# Tuning a minibinder against ribosomal protein bS6

The target is small ribosomal subunit protein bS6 from the Bacteroidota/Chlorobiota group.

Target sequence: MAQKYQYELTYVISGVVKQNQVDDIVRKVNHLIESNDGDVLEVDEWGNQRLAYEIDRKRSGYYVNMYFQAPGELVPRLERELDINDDVLRYLTLRMDAKMRRHYEQRKKRRAQEAAEEEAADESDEE

Starting binder: MEEEEEKEIEKFLDELAEDLKDYSEEERIRILRKVREKFFEKYPSLELQKEFKFFMVAVIYAN

Here is the predicted structure of the unmutated complex.
Amino acid sequence: MAQKYQYELTYVISGVVKQNQVDDIVRKVNHLIESNDGDVLEVDEWGNQRLAYEIDRKRSGYYVNMYFQAPGELVPRLERELDINDDVLRYLTLRMDAKMRRHYEQRKKRRAQEAAEEEAADESDEE
Amino acid sequence: MEEEEEKEIEKFLDELAEDLKDYSEEERIRILRKVREKFFEKYPSLELQKEFKFFMVAVIYAN
Repeated sequence: MAQKYQYELTYVISGVVKQNQVDDIVRKVNHLIESNDGDVLEVDEWGNQRLAYEIDRKRSGYYVNMYFQAPGELVPRLERELDINDDVLRYLTLRMDAKMRRHYEQRKKRRAQEAAEEEAADESDEE
Repeated sequence: MEEEEEKEIEKFLDELAEDLKDYSEEERIRILRKVREKFFEKYPSLELQKEFKFFMVAVIYAN
């Protein structure tokens, strides 16, 4: 009987690969999760980033932030796949505790509200 | 004052990154999870919270 947990994964893909290769990596990660009794909850591709502040003097890269639910034993497999991929520069997997889950749900509500407000404004402007 | 707040946040993150250089990767993760909780409570802005998530990944693997 496998216990499932929620996770936040952030990973960074090399900035020298093309968008098609980025898309393939993202699909492979999502497929690995869903093929192993997991569920992808949200994928937020932040794209090529440098932090706006000078606190991050690190290489630019294509950043992906995502949330998923899976049995705990998936995580080492997923991290192994990220480790062996030369195009993935780094990653951080965090198992979500109660506070992170609460923040995630609050964030979802705020994003949904903002999207609804944006959609209403666009309709007013008569695209 | 939003501009003054941004400068305070930038200074805080710079000092935090410097302080974390003395810790192991595992300890940096533990510390940053706790700081993240407080940061998200203090700053409800989704944009600032996204910036902190970037900061976490960058700092944990900076060395």

All structures and outcomes here are computed predictions, untested by experiment.

## Trial 1: R33E/E37R

Binder R33 packed against target L94, hydrogen-bonded to the R95 backbone and formed a salt bridge with D97. Binder E37 paired with target K99 but sat near the like-charged D97. Swapping their charges was predicted to weaken binding sharply, leaving no reliable bound model. Repulsion from D97 and K99 may be why.

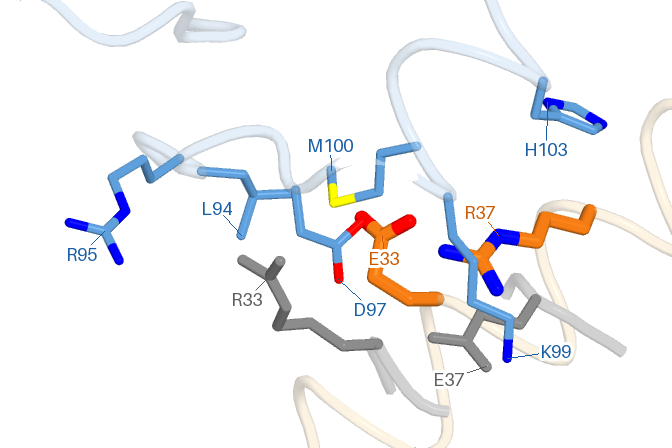
R33E/E37R near target D97 and K99, with old side chains gray, new ones orange and target residues blue. The close-ups each come from a single predicted structure, whose polar contacts are dashed; the text goes by what most predictions agree on, which may be fewer bonds.

## Trial 2: E51I/F54I

In the binder's third helix, E51 grazed target L51, A52 and Y53, while F54 lay against W46, Q49, L51 and Y63. The pair outperformed the start by a wide margin in silico and became the current lead. I51 made no lasting contact, I54 kept the phenylalanine's partners, and binder V57 gained target V12 and Y91. A smaller residue at 54 may have let the helix settle better.

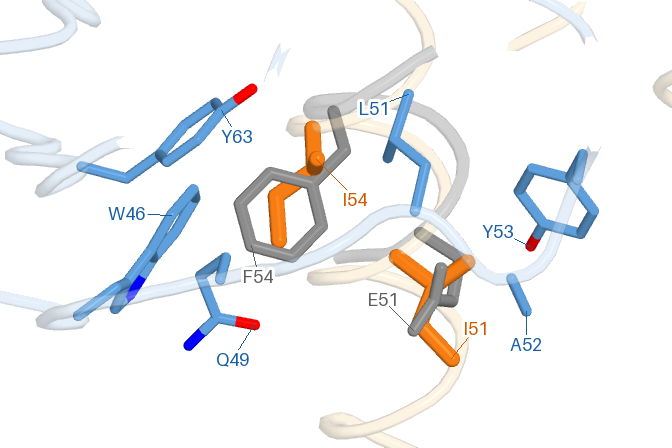
E51I/F54I beside target W46, Q49, L51 and Y63.

## Trial 3: E37F/I51E

Binder E37 still sat between target K99 and D97, and I51 had no steady partner. The predicted effect was positive, and both changes were kept. F37 packed against target K99 and H103, binder E41 gained a hydrogen bond to H103, and the restored E51 brushed Y53. Trading an awkwardly placed charge for aromatic packing probably helped, and isoleucine at 51 appeared dispensable.

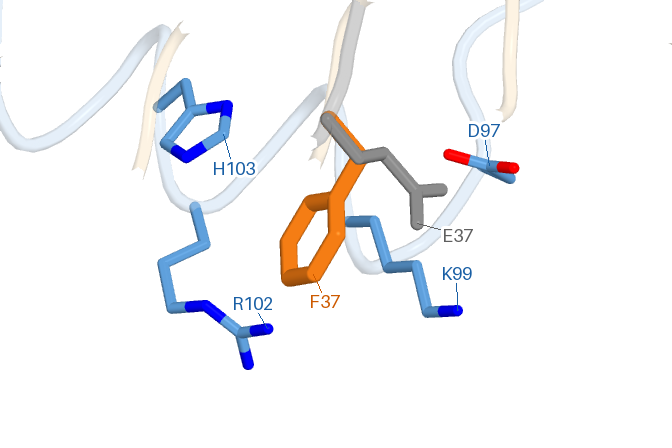
E37F among target D97, K99, R102 and H103.

## Trial 4: E2D/I60V

Binder E2 made no stable contact, while I60 rested on target L92. This version came out ahead in the prediction and became the current lead. D2 stayed unengaged, V60 only grazed L92, and binder Y61 stopped packing against Y91. The contacts do not explain the gain.

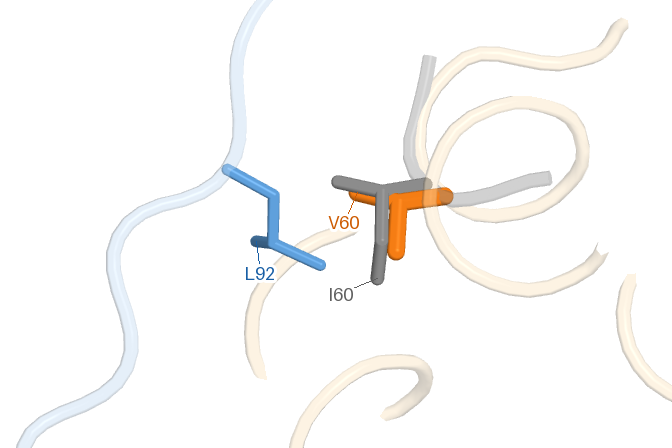
I60V next to target L92.

## Trial 5: R36T/F40T

In the binder's second helix, R36 formed a salt bridge with target E8, and F40 leaned on H103. The threonines were predicted to diminish binding greatly. T40 still met H103, but T36 lost E8, and binder R33 and E41 lost their salt bridges to D97 and R102. Short, neutral side chains probably could not support this polar network.

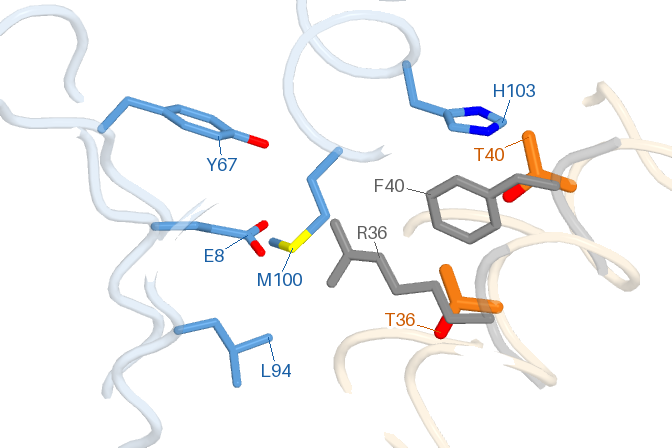
R36T/F40T near target E8 and H103.

## Trial 6: K21Q/R36K

Binder K21 had no steady partner, whereas R36 paired with target E8. The design fell far behind the current lead in the prediction. Q21 remained unengaged, K36 only skimmed E8, L94 and M100, and binder F37 and E41 lost their contacts with H103. Positive charge alone seems insufficient at 36, where arginine's reach and forked tip may matter.

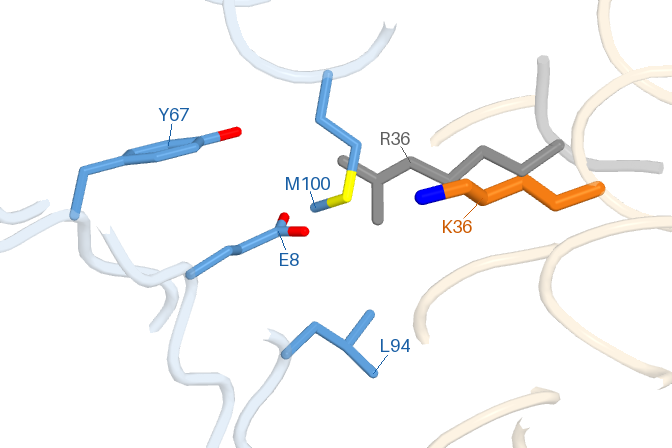
R36K facing target E8, L94 and M100.

## Trial 7: E41F/K53R

Binder E41 formed a salt bridge with target R102 and a hydrogen bond with H103. Binder K53 paired with target E8, packed against W46 and hydrogen-bonded to Y67, close to the like-charged R107. The predicted effect was strongly negative. R53 kept E8 and W46 and reached T10, L92 and L94, but F41 found no partner. Losing the glutamate may have outweighed those additions, or arginine may fit poorly.

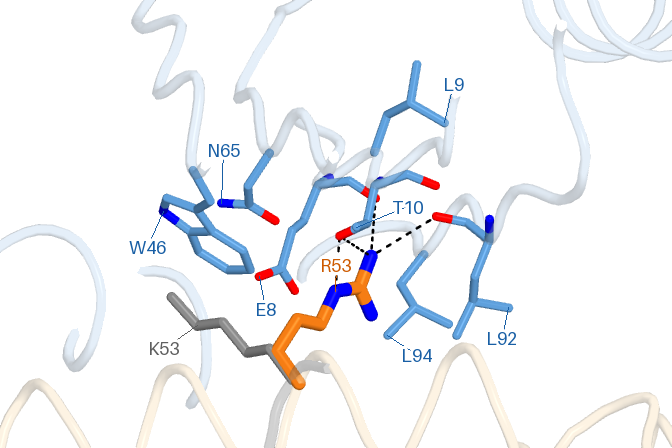
K53R among target E8, T10, W46, L92 and L94.

## Trial 8: E41I/V59I

Binder E41 held target R102 and H103, and V59 lightly touched target I55. The variant underperformed heavily in silico. I59 packed against target Y53, but I41 made no stable contact, and the binder's F37–H103 and V57–R90 contacts with the target disappeared. Again, a hydrophobic residue at 41 seemed unable to replace the polar interactions.

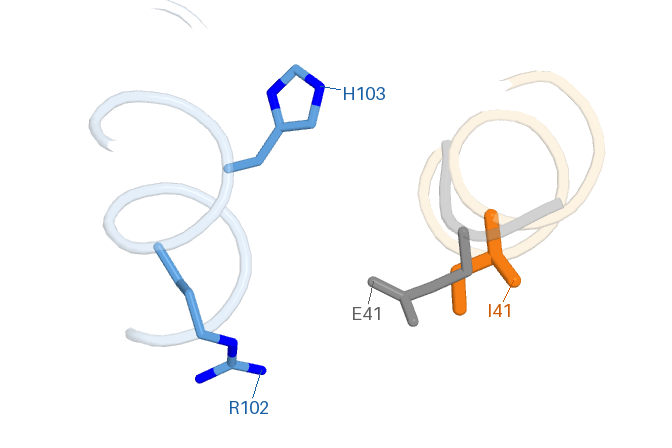
E41I opposite target R102 and H103.

## Trial 9: A17V/Y61V

Binder A17 grazed target I55, while Y61 lay against R90 and hydrogen-bonded to the Y91 backbone. These changes were predicted to weaken binding. V17 brushed target Y53, and V61 kept R90 without the hydrogen bond. That loss may have contributed, as may binder E41 releasing R102 and H103.

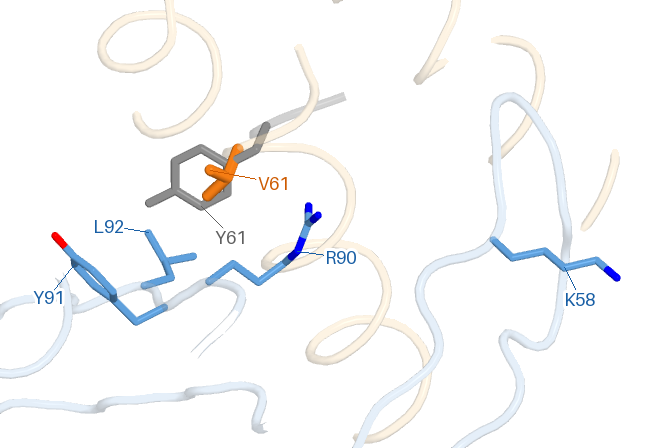
Y61V beside target R90 and Y91.

## Trial 10: F40M/E41A

Binder F40 and E41 both met target H103, with E41 also pairing with R102. The combination came out behind in the prediction. M40 preserved the H103 packing, but A41 had no partner, and binder K53 traded its hydrogen bond from Y67 to T10. Removing the glutamate is a plausible cause, though it was never tested alone.

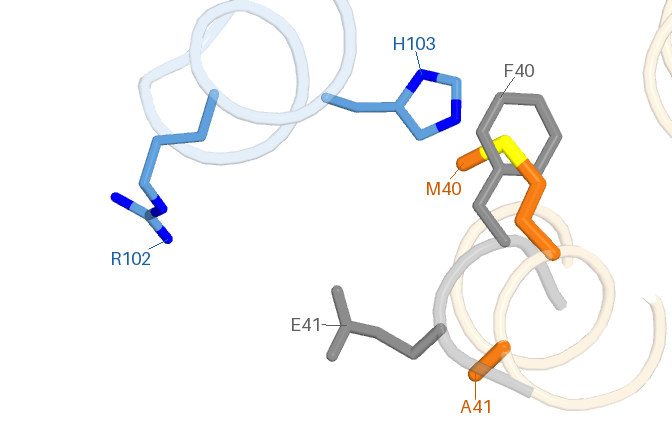
F40M/E41A near target R102 and H103.

## Trial 11: R33Y/A58W

Binder R33 engaged target D97 and the R95 backbone, while A58 just reached L51 and R90. The predicted effect was negative. Y33 hydrogen-bonded to D97 and met M100, and W58 packed against V12 and R90 and hydrogen-bonded to Y63. However, the salt bridge at 33 was gone, and binder I29 and F40 lost L92 and H103. The bulky rings may have disturbed the fit.

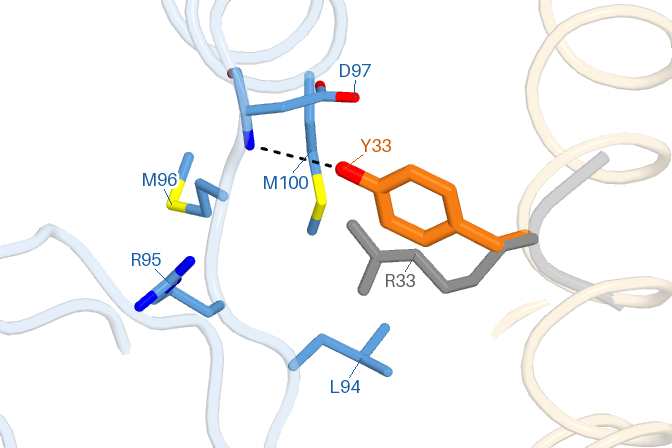
R33Y alongside target R95, D97 and M100.

## Trial 12: L13Y/V59M

Binder L13, in the first helix, rested on target Y53, and V59 grazed target I55. Predicted binding was essentially unchanged, so the current lead stayed. Both replacements kept the same partners, suggesting tolerant positions. Binder E41 lost its salt bridge to R102, so that pairing alone may not be essential.

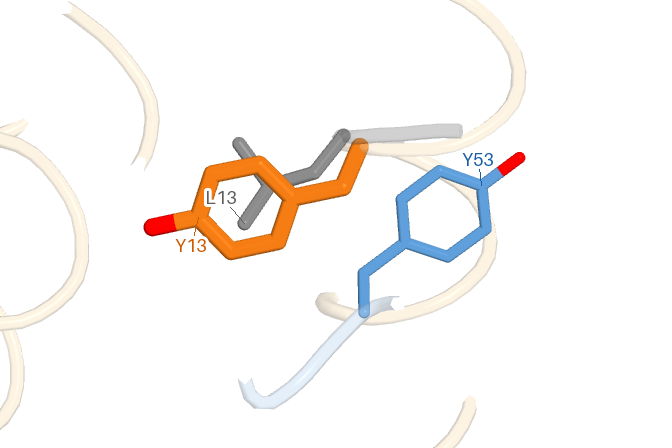
L13Y against target Y53.

## Trial 13: F55L/V60S

Binder F55 covered target Y53 and I55, and V60 skimmed L92. The pair underperformed in silico. S60 packed against L92, but L55 made no lasting contact. Leucine may be too small to cover this hydrophobic loop patch, although the serine could share responsibility.

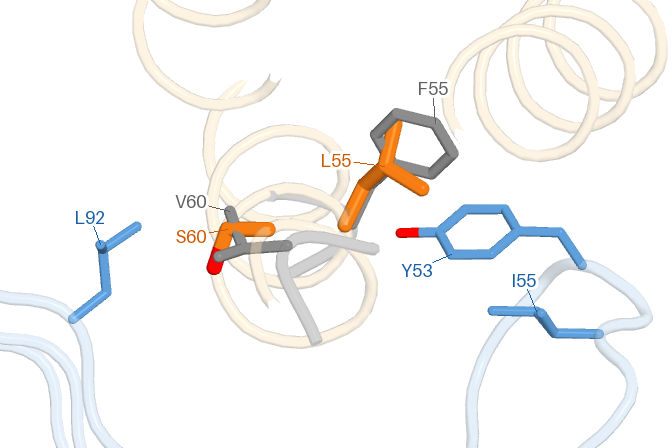
F55L/V60S near target Y53, I55 and L92.

## Trial 14: K50E/V57F

Binder K50 lay on target W46, and V57 sat against T10, R90 and L92. The changes were predicted to diminish binding. E50 gained a salt bridge with R107 but approached the like-charged D44. F57 spread onto Y11, V12, Y63 and Y91, while binder K53 lost its salt bridge to E8 and M56 left L92. The larger ring may have lifted its neighbors off the target's strands.

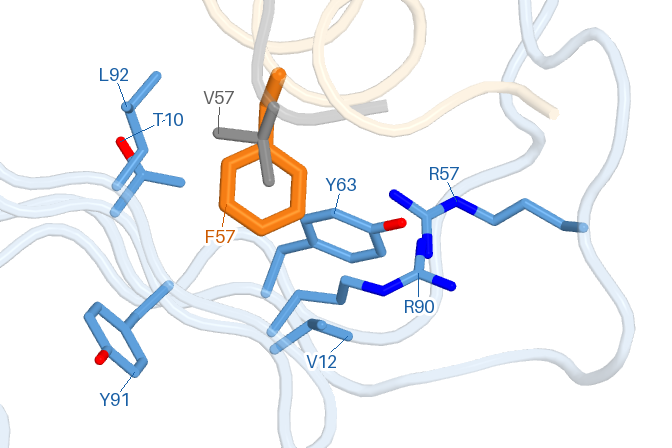
V57F over target T10, V12, R90 and L92.

## Trial 15: F40L/Y61W

Binder F40 touched target H103, while Y61 met R90 and the Y91 backbone. This design came out far behind in the prediction. L40 retained H103, and W61 packed against V12, L89 and R90 but lost the backbone hydrogen bond. Binder E41 also released R102 and H103. As with valine, tyrosine's missing hydroxyl may have mattered.

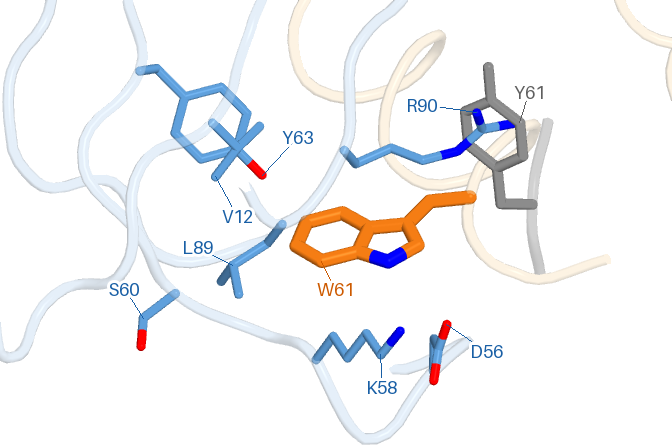
Y61W among target V12, L89 and R90.

## Trial 16: R33K/K50D

Binder R33 bound target D97 and the R95 backbone, and K50 rested on W46. The predicted effect was negative. D50 kept W46 and paired with R107, but K33 merely packed against L94. Lysine apparently could not reproduce arginine's polar contacts, though an acid at 50 may also carry a cost.

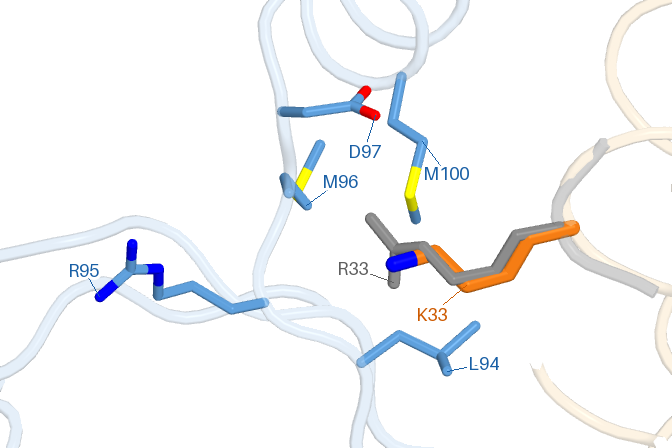
R33K near target L94, R95 and D97.

## What this target wants

The best design came from trial 4. It carried E2D/E37F/F54I/I60V and far outperformed the start in silico, with a confidently predicted interface.

Final binder: MDEEEEKEIEKFLDELAEDLKDYSEEERIRILRKVRFKFFEKYPSLELQKEFKIFMVAVVYAN

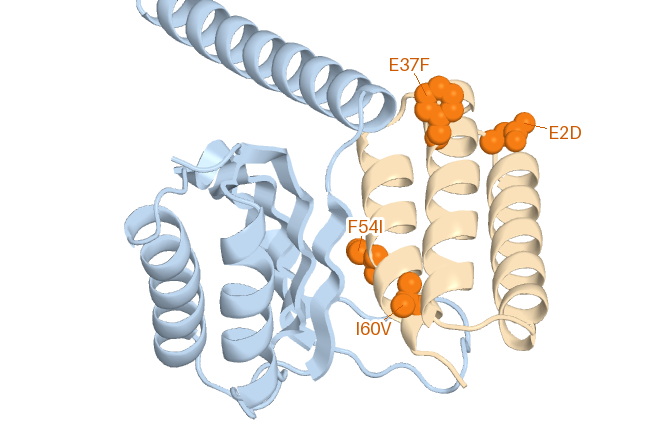
The final complex, with the target pale blue, the binder pale orange and side chains differing from the start as orange spheres.

Changes came in pairs, so individual preferences remain inferences. On the binder's second helix, the predictions favor arginines at 33 and 36, facing target D97 and E8. They also favor phenylalanines at 37 and 40 against target H103, and glutamate at 41 for R102 and H103.

On the third helix, they favor lysines at 50 and 53 against target W46, with K53 also reaching E8. Compact hydrophobic residues suit 54 and 57, over the target's strands. Phenylalanine at 55 covers target Y53 and I55, and tyrosine at 61 reaches the Y91 backbone.

The predictions argue against replacing either arginine, even with lysine, removing the acid at 41, adding one at 50, or putting bulky rings at 57 or 58. Extra contacts often came with poorer predicted binding when established ones were lost.